Side-chain replacements in a minibinder against a Stenotrophomonas WG repeat-containing protein

The target is a WG repeat-containing protein from Stenotrophomonas, possibly a single domain of it. Its site comprises strands near the N-terminus and several neighboring loops.

Target sequence: MEGCKRASDGTLIVAETALAQLEYDADGLAAVIAGKQHYYLRRDGRHLAVITYDSGPDYFEEGLTRASVDGQIGYYDRQLQPAFAARFDWGWPFKEGIAEVCQGCAPGKPDADGHTAIEGGKHYRIDRQGKILP

Starting binder, 76 residues: QSLYFFQIPKNFDPDVAAGDLAELEAEFAAAKNLSPEKREGYEDEIEFYEQGIRKRRARQERKRRGLKEPKNYRYQ

The binder's first strand pairs with the target's backbone, while its second helix and C-terminal tail lie against the loops. All structures and binding outcomes here are computed, not measured. Replacements are always in the binder, and each design is compared with the working design, the best so far.

The first design changes serine 2 to isoleucine, tyrosine 4 to phenylalanine and glutamine 7 to leucine in the strand. Ser2 grazes the target, while Tyr4 and Gln7 hydrogen-bond to the backbone of target Met1 and Glu23, respectively. The combination underperforms in silico. Both bonds vanish and Ile2 adds little, so lost polar contacts may be responsible.

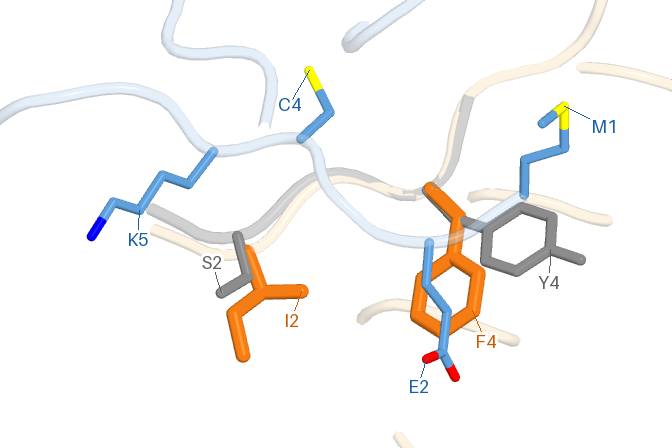
Tyrosine 4 to phenylalanine and serine 2 to isoleucine near target Met1, Glu2, Cys4 and Lys5, with old side chains gray, new ones orange and target residues blue. Dashes in these pictures mark polar contacts in a single prediction; the description keeps to bonds found in a majority of the models.

Next come phenylalanine 5 to methionine and glutamine 51 to lysine. Phe5 sits among target Met1, Cys4, Ala18, Leu22, Val32 and Ala34; helical Gln51 skims target Ser55. The pair is predicted to stabilize the complex and enters the working design. Met5 trades Ala18 for Val14, while Lys51 stays peripheral. A flexible chain may fit this hydrophobic patch better, though neither replacement is tested alone.

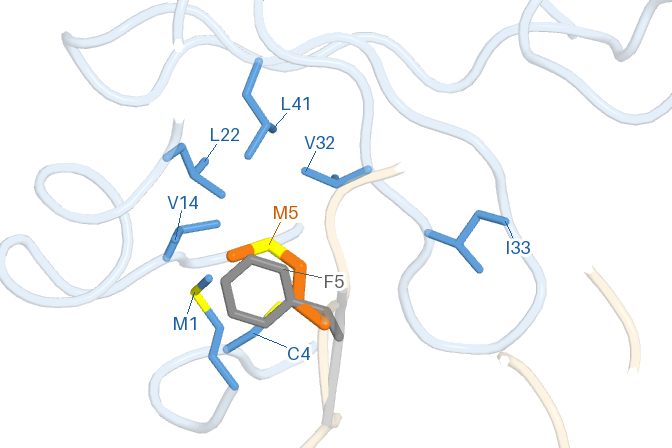
Phenylalanine 5 to methionine among target Met1, Cys4, Val14, Leu22 and Val32.

Strand residue Phe6 and helix residue Phe48 both rest on target Ile33. Changing phenylalanine 6 to glutamate and phenylalanine 48 to methionine brings a large predicted loss. Met48 still reaches Ile33, but Glu6 keeps only its backbone bond there and adds a hydrogen bond to target Met1. Charge beside a hydrophobic residue is a plausible cost.

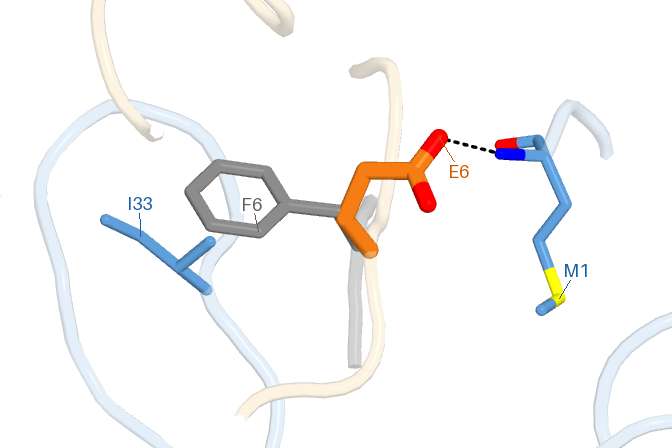
Phenylalanine 6 to glutamate, with target Met1 and Ile33.

Another design combines arginine 59 to tyrosine in the helix with tyrosine 73 to leucine in the tail. Arg59 bonds to target Tyr53 and Asp54, and Tyr73 lies along target His115, Thr116 and Ala117. Predicted affinity is essentially unchanged, and neither is adopted. Leu73 covers the same residues while Tyr59 disengages, suggesting that the arginine's salt bridge is dispensable here.

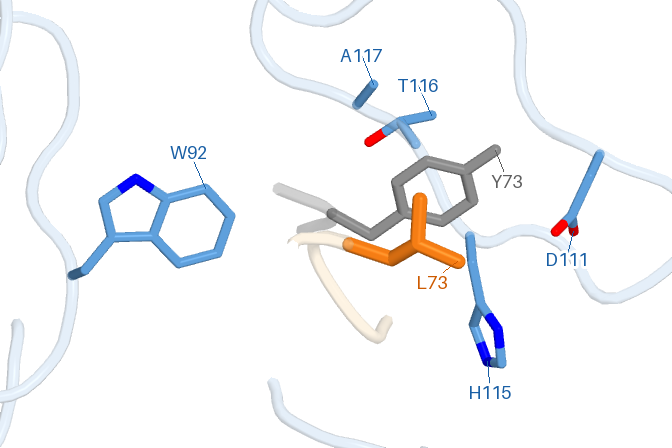
Tyrosine 73 to leucine beside target His115, Thr116 and Ala117.

Methionine 5 to glutamate is then paired with isoleucine 8 to phenylalanine. Met5 occupies the hydrophobic patch, and Ile8, just past the strand, touches target Ala31, Ile33 and Pro57. The design is expected to reduce affinity sharply. No reliable pose emerges, so contacts cannot be assigned; a buried charge or crowding by the ring could be at fault.

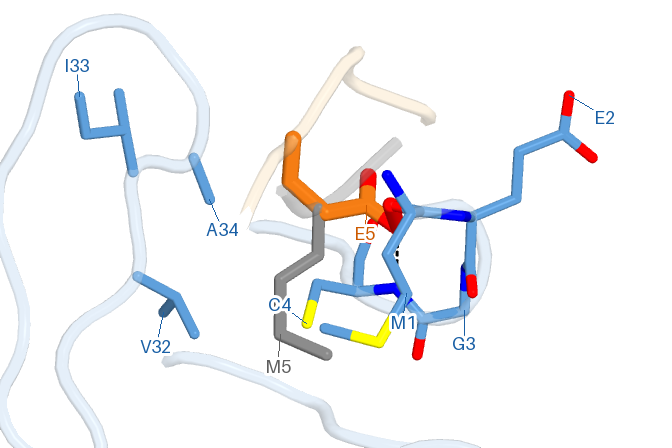
Methionine 5 to glutamate, with target Met1, Cys4, Val32 and Ala34.

Phenylalanine 6 to leucine, made alone, alters a side chain lying against target Ile33. It performs about equally in silico and is not kept. Leu6 preserves that contact and the backbone bond, so an aromatic ring appears unnecessary.

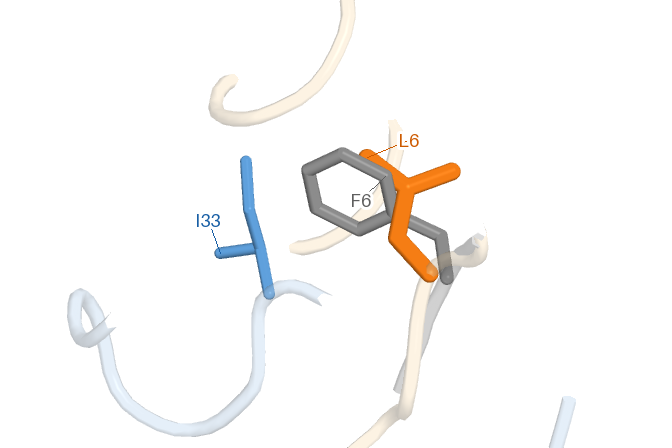
Phenylalanine 6 to leucine beside target Ile33.

The next design changes leucine 3 to asparagine, tyrosine 4 to arginine and isoleucine 8 to alanine. Leu3 nestles against target Cys4, Arg6, Ala34 and Gly35, Tyr4 against Met1, and Ile8 against Ala31, Ile33 and Pro57. The result is a predicted loss. Asn3 exchanges its packing for a hydrogen bond to Arg6, Arg4 makes only glancing contact, and Ala8 retains just Ala31. Reduced nonpolar contact probably contributes.

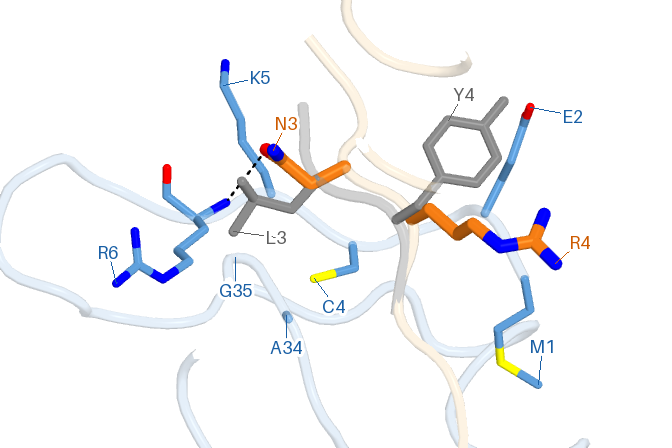
Leucine 3 to asparagine and tyrosine 4 to arginine near target Met1, Cys4, Arg6 and Ala34.

Phenylalanine 6 to methionine accompanies aspartate 44 to asparagine and arginine 56 to isoleucine. Phe6 contacts target Ile33, while helical Asp44 and Arg56 form salt bridges with target Lys36 and Asp54, respectively. This set is predicted to destabilize the complex greatly. Met6 keeps its contacts, but Asn44 offers only a hydrogen bond and Ile56 only packing, which points tentatively to the helix replacements.

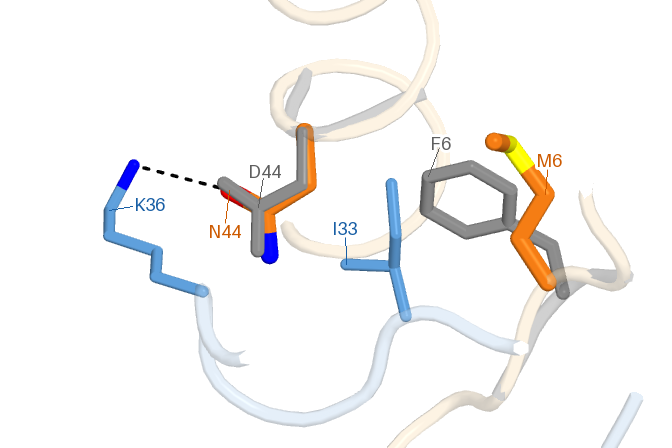
Phenylalanine 6 to methionine and aspartate 44 to asparagine, with target Ile33 and Lys36.

Glutamine 7 to leucine, isoleucine 8 to leucine and glycine 52 to serine follow. Gln7 meets target Leu22 and Glu23, Ile8 lies by Ala31, and helical Gly52 sits close to Ser55. A large loss is predicted. Leu7 abandons both partners, Leu8 adds target Val32, and Ser52 remains marginal. The missing glutamine hydrogen bond is a suspect, as in the first design.

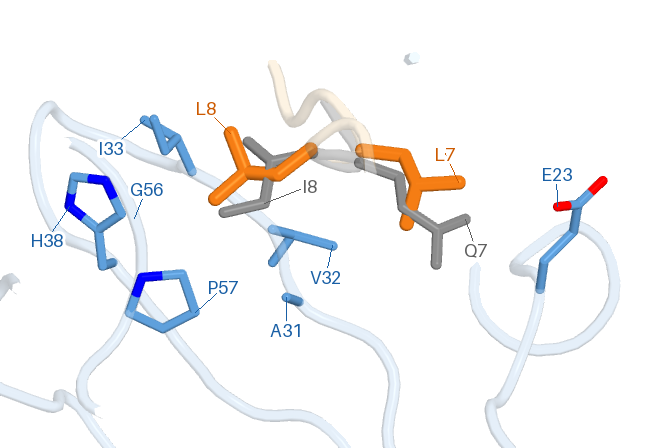
Isoleucine 8 to leucine and glutamine 7 to leucine near target Glu23, Ala31, Val32 and Pro57.

Methionine 5 to tyrosine and arginine 59 to alanine alter the residue in the hydrophobic patch and a partner of target Tyr53 and Asp54. The design underperforms in silico. Tyr5 loses target Val14 and Leu22 while reaching Glu2, Gly3 and Ala18, and Ala59 has no lasting contact. Since losing Arg59 was tolerated earlier, the larger, more polar ring seems the likelier cause.

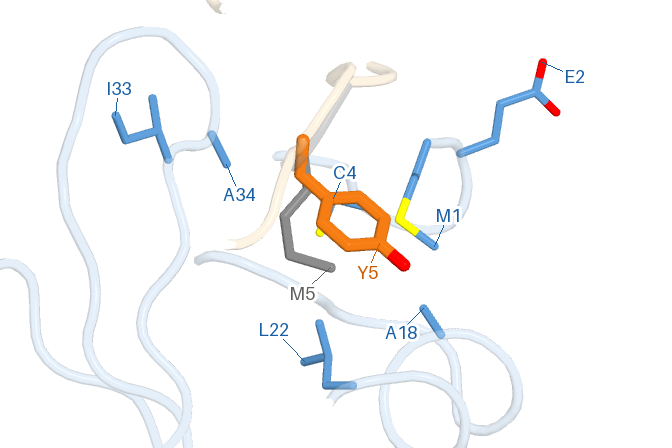
Methionine 5 to tyrosine among target Met1, Glu2, Cys4, Ala18 and Leu22.

Isoleucine 8 to lysine and tyrosine 73 to asparagine change the residues facing target Ala31, Ile33 and Pro57 and the His115 loop, respectively. Together they are expected to reduce affinity. Lys8 trades Ile33 for Gly56, Asn73 leaves the loop for target Trp92, and binder Arg74 loses its backbone bond to Thr116. Position 73 may need a nonpolar surface to seat the tail.

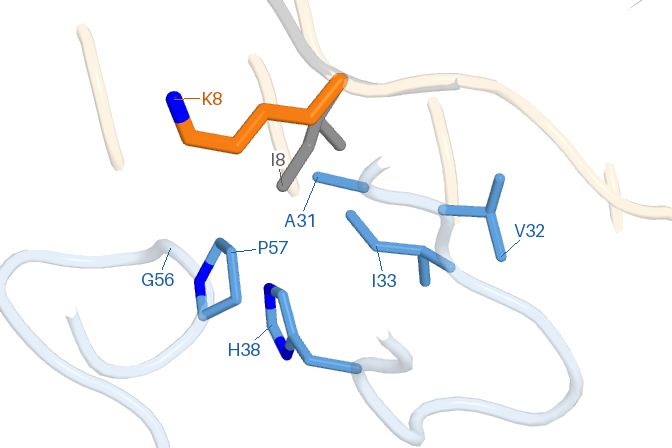
Isoleucine 8 to lysine near target Ala31, Ile33, Gly56 and Pro57.

Isoleucine 8 to alanine returns, with alanine 17 to leucine and arginine 74 to alanine. Ile8 touches target Ala31, Ile33 and Pro57, Ala17 lies off the interface in the first helix, and Arg74 meets target Trp90, Thr116 and Ile118. A predicted gain makes this the working design. Ala8 gives up only Ile33, Ala74 keeps the arginine's contacts, and Leu17 touches no target residue steadily. Binder Lys10 now pairs with target Glu23 and Phe12 reaches Gly56, perhaps because the loop settles closer, but credit cannot be divided.

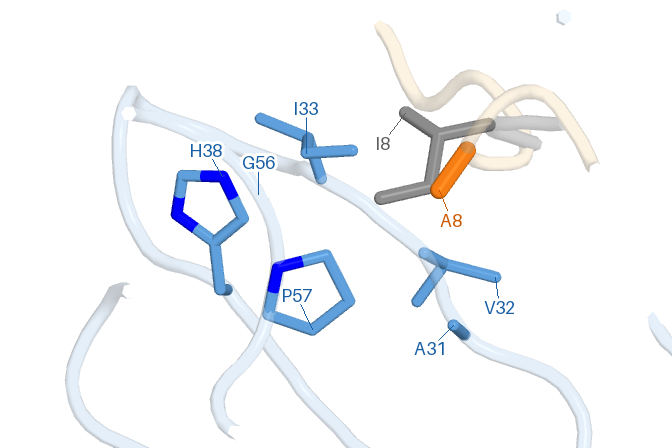
Isoleucine 8 to alanine near target Ala31, Ile33 and Pro57.

Aspartate 44 to asparagine is next combined with tyrosine 75 to arginine. Asp44 pairs with target Lys36; Tyr75, in the tail, contacts target Tyr53 and His115 and the backbone of Asp54. The replacements are predicted to destabilize the complex. Asn44 loses the salt bridge and Arg75 retains only Tyr53, and either could explain the decline.

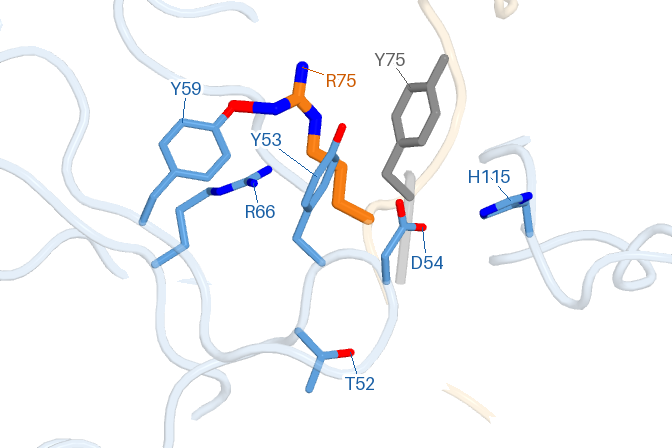
Tyrosine 75 to arginine near target Tyr53, Asp54 and His115.

Lysine 10 to tyrosine and glycine 52 to histidine affect the loop's salt bridge to target Glu23 and a helix position skirting target Asp54 and Ser55. The design underperforms badly in silico. Tyr10 scarcely reaches Glu23, His52 presses on Ser55, and binder Ala8 and Phe12 lose target Pro57 and Gly56. Beyond the lost charge, added bulk at position 52 may displace the binder.

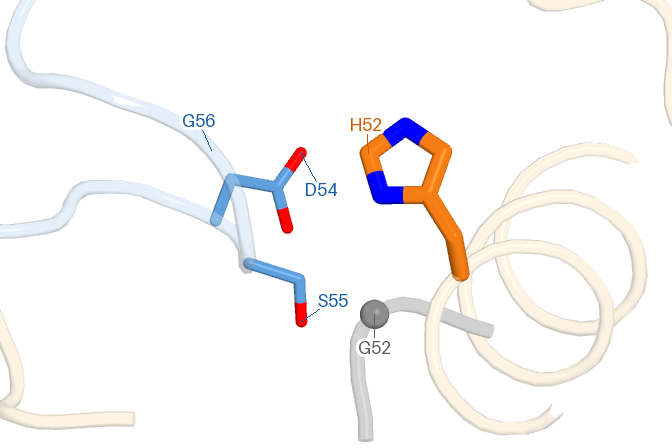
Glycine 52 to histidine beside target Asp54, Ser55 and Gly56.

Tyrosine 4 to phenylalanine is now made alone, where Tyr4 rests on target Met1 without its original hydrogen bond. It is expected to enhance affinity and joins the working design. Phe4 contacts both Met1 and Glu2, although the binder's salt bridges to target Lys36 and Phe6's packing against Ile33 lapse. An unpaired hydroxyl may have been a liability, and the first design's loss probably arose from its other replacements.

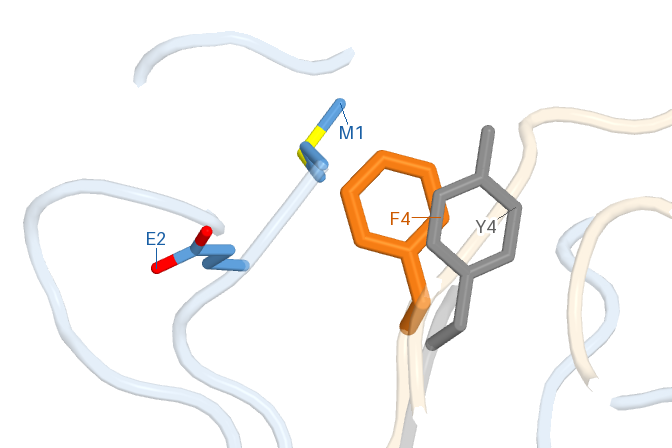
Tyrosine 4 to phenylalanine beside target Met1 and Glu2.

Serine 2 to aspartate comes with phenylalanine 48 to methionine and arginine 59 to alanine. Ser2 brushes target Cys4 and Lys5, Phe48 spans Ile33, Lys36, His38 and Ser55, and Arg59 engages Tyr53 and Asp54. A loss is predicted. Asp2 touches Lys5 without a salt bridge, Met48 no longer reaches Lys36, and Ala59 disengages. Methionine may cover this surface less well than the ring.

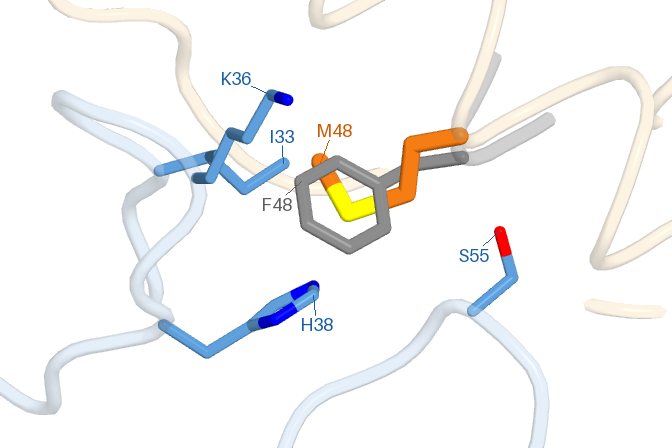
Phenylalanine 48 to methionine among target Ile33, Lys36, His38 and Ser55.

Glutamine 1 to tryptophan is joined by lysine 55 to threonine and arginine 59 to methionine. Gln1 pairs with the backbone of target Arg6, binder Lys55 contacts target Asp54, Ser55, Gly114 and His115, and Arg59 bonds to Tyr53 and Asp54. This is expected to reduce affinity greatly. Trp1 spreads over target residues including Lys5 and Ile13 but loses the pairing, Thr55 keeps only Asp54 and His115, and Met59 nearly detaches. Fraying of the strand and less positive charge near Asp54 may both matter.

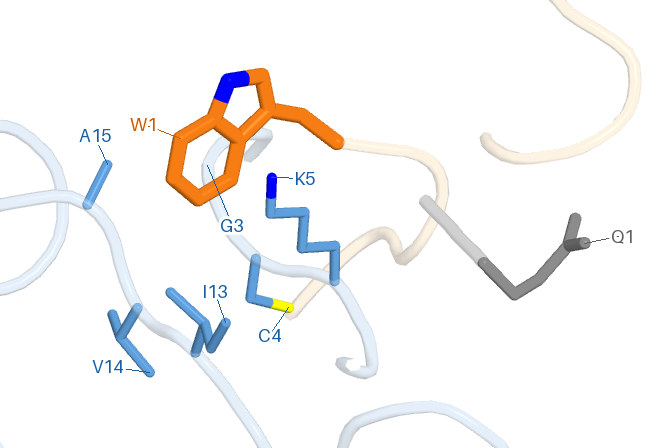
Glutamine 1 to tryptophan near target Cys4, Lys5 and Ile13, with the old binder overlaid on the new pose.

The best design overall carries Phe4, Met5, Ala8, Leu17, Lys51 and Ala74. It far outperforms the starting binder in silico, with a confidently predicted interface.

Best design: QSLFMFQAPKNFDPDVLAGDLAELEAEFAAAKNLSPEKREGYEDEIEFYEKGIRKRRARQERKRRGLKEPKNYAYQ

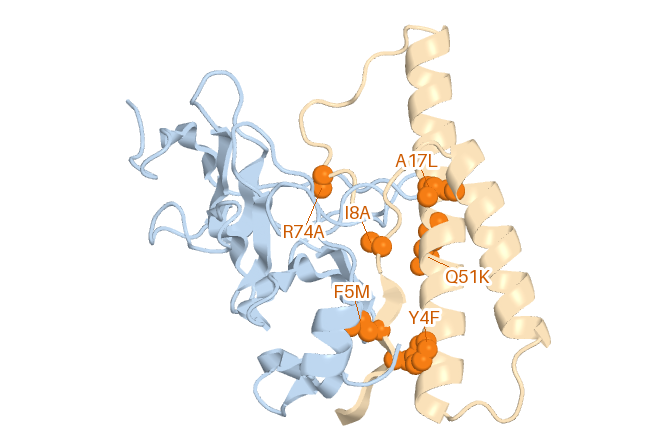
The final complex, with the target pale blue, the binder pale orange and side chains that differ from the start as orange spheres.

The predictions favor a binder strand paired with the target's backbone, carrying leucine at position 3, phenylalanine at 4, methionine at 5 in the patch around target Leu22 and Val32, and a hydrogen-bonding glutamine at 7. Position 6 accepts phenylalanine or leucine, and alanine suffices at 8. They also favor Lys10 opposite target Glu23, Phe48 over Ile33, glycine at 52, and basic helix residues near Asp54. In the tail, tyrosine or leucine at 73 and tyrosine at 75 suit the target's His115 region, while 74 needs only alanine. Charge at 5 or 6, bulk at 1 or 52, leucine at 7, and asparagine at 3, 44 or 73 are best avoided, although each accompanies a predicted loss only in combination with other replacements.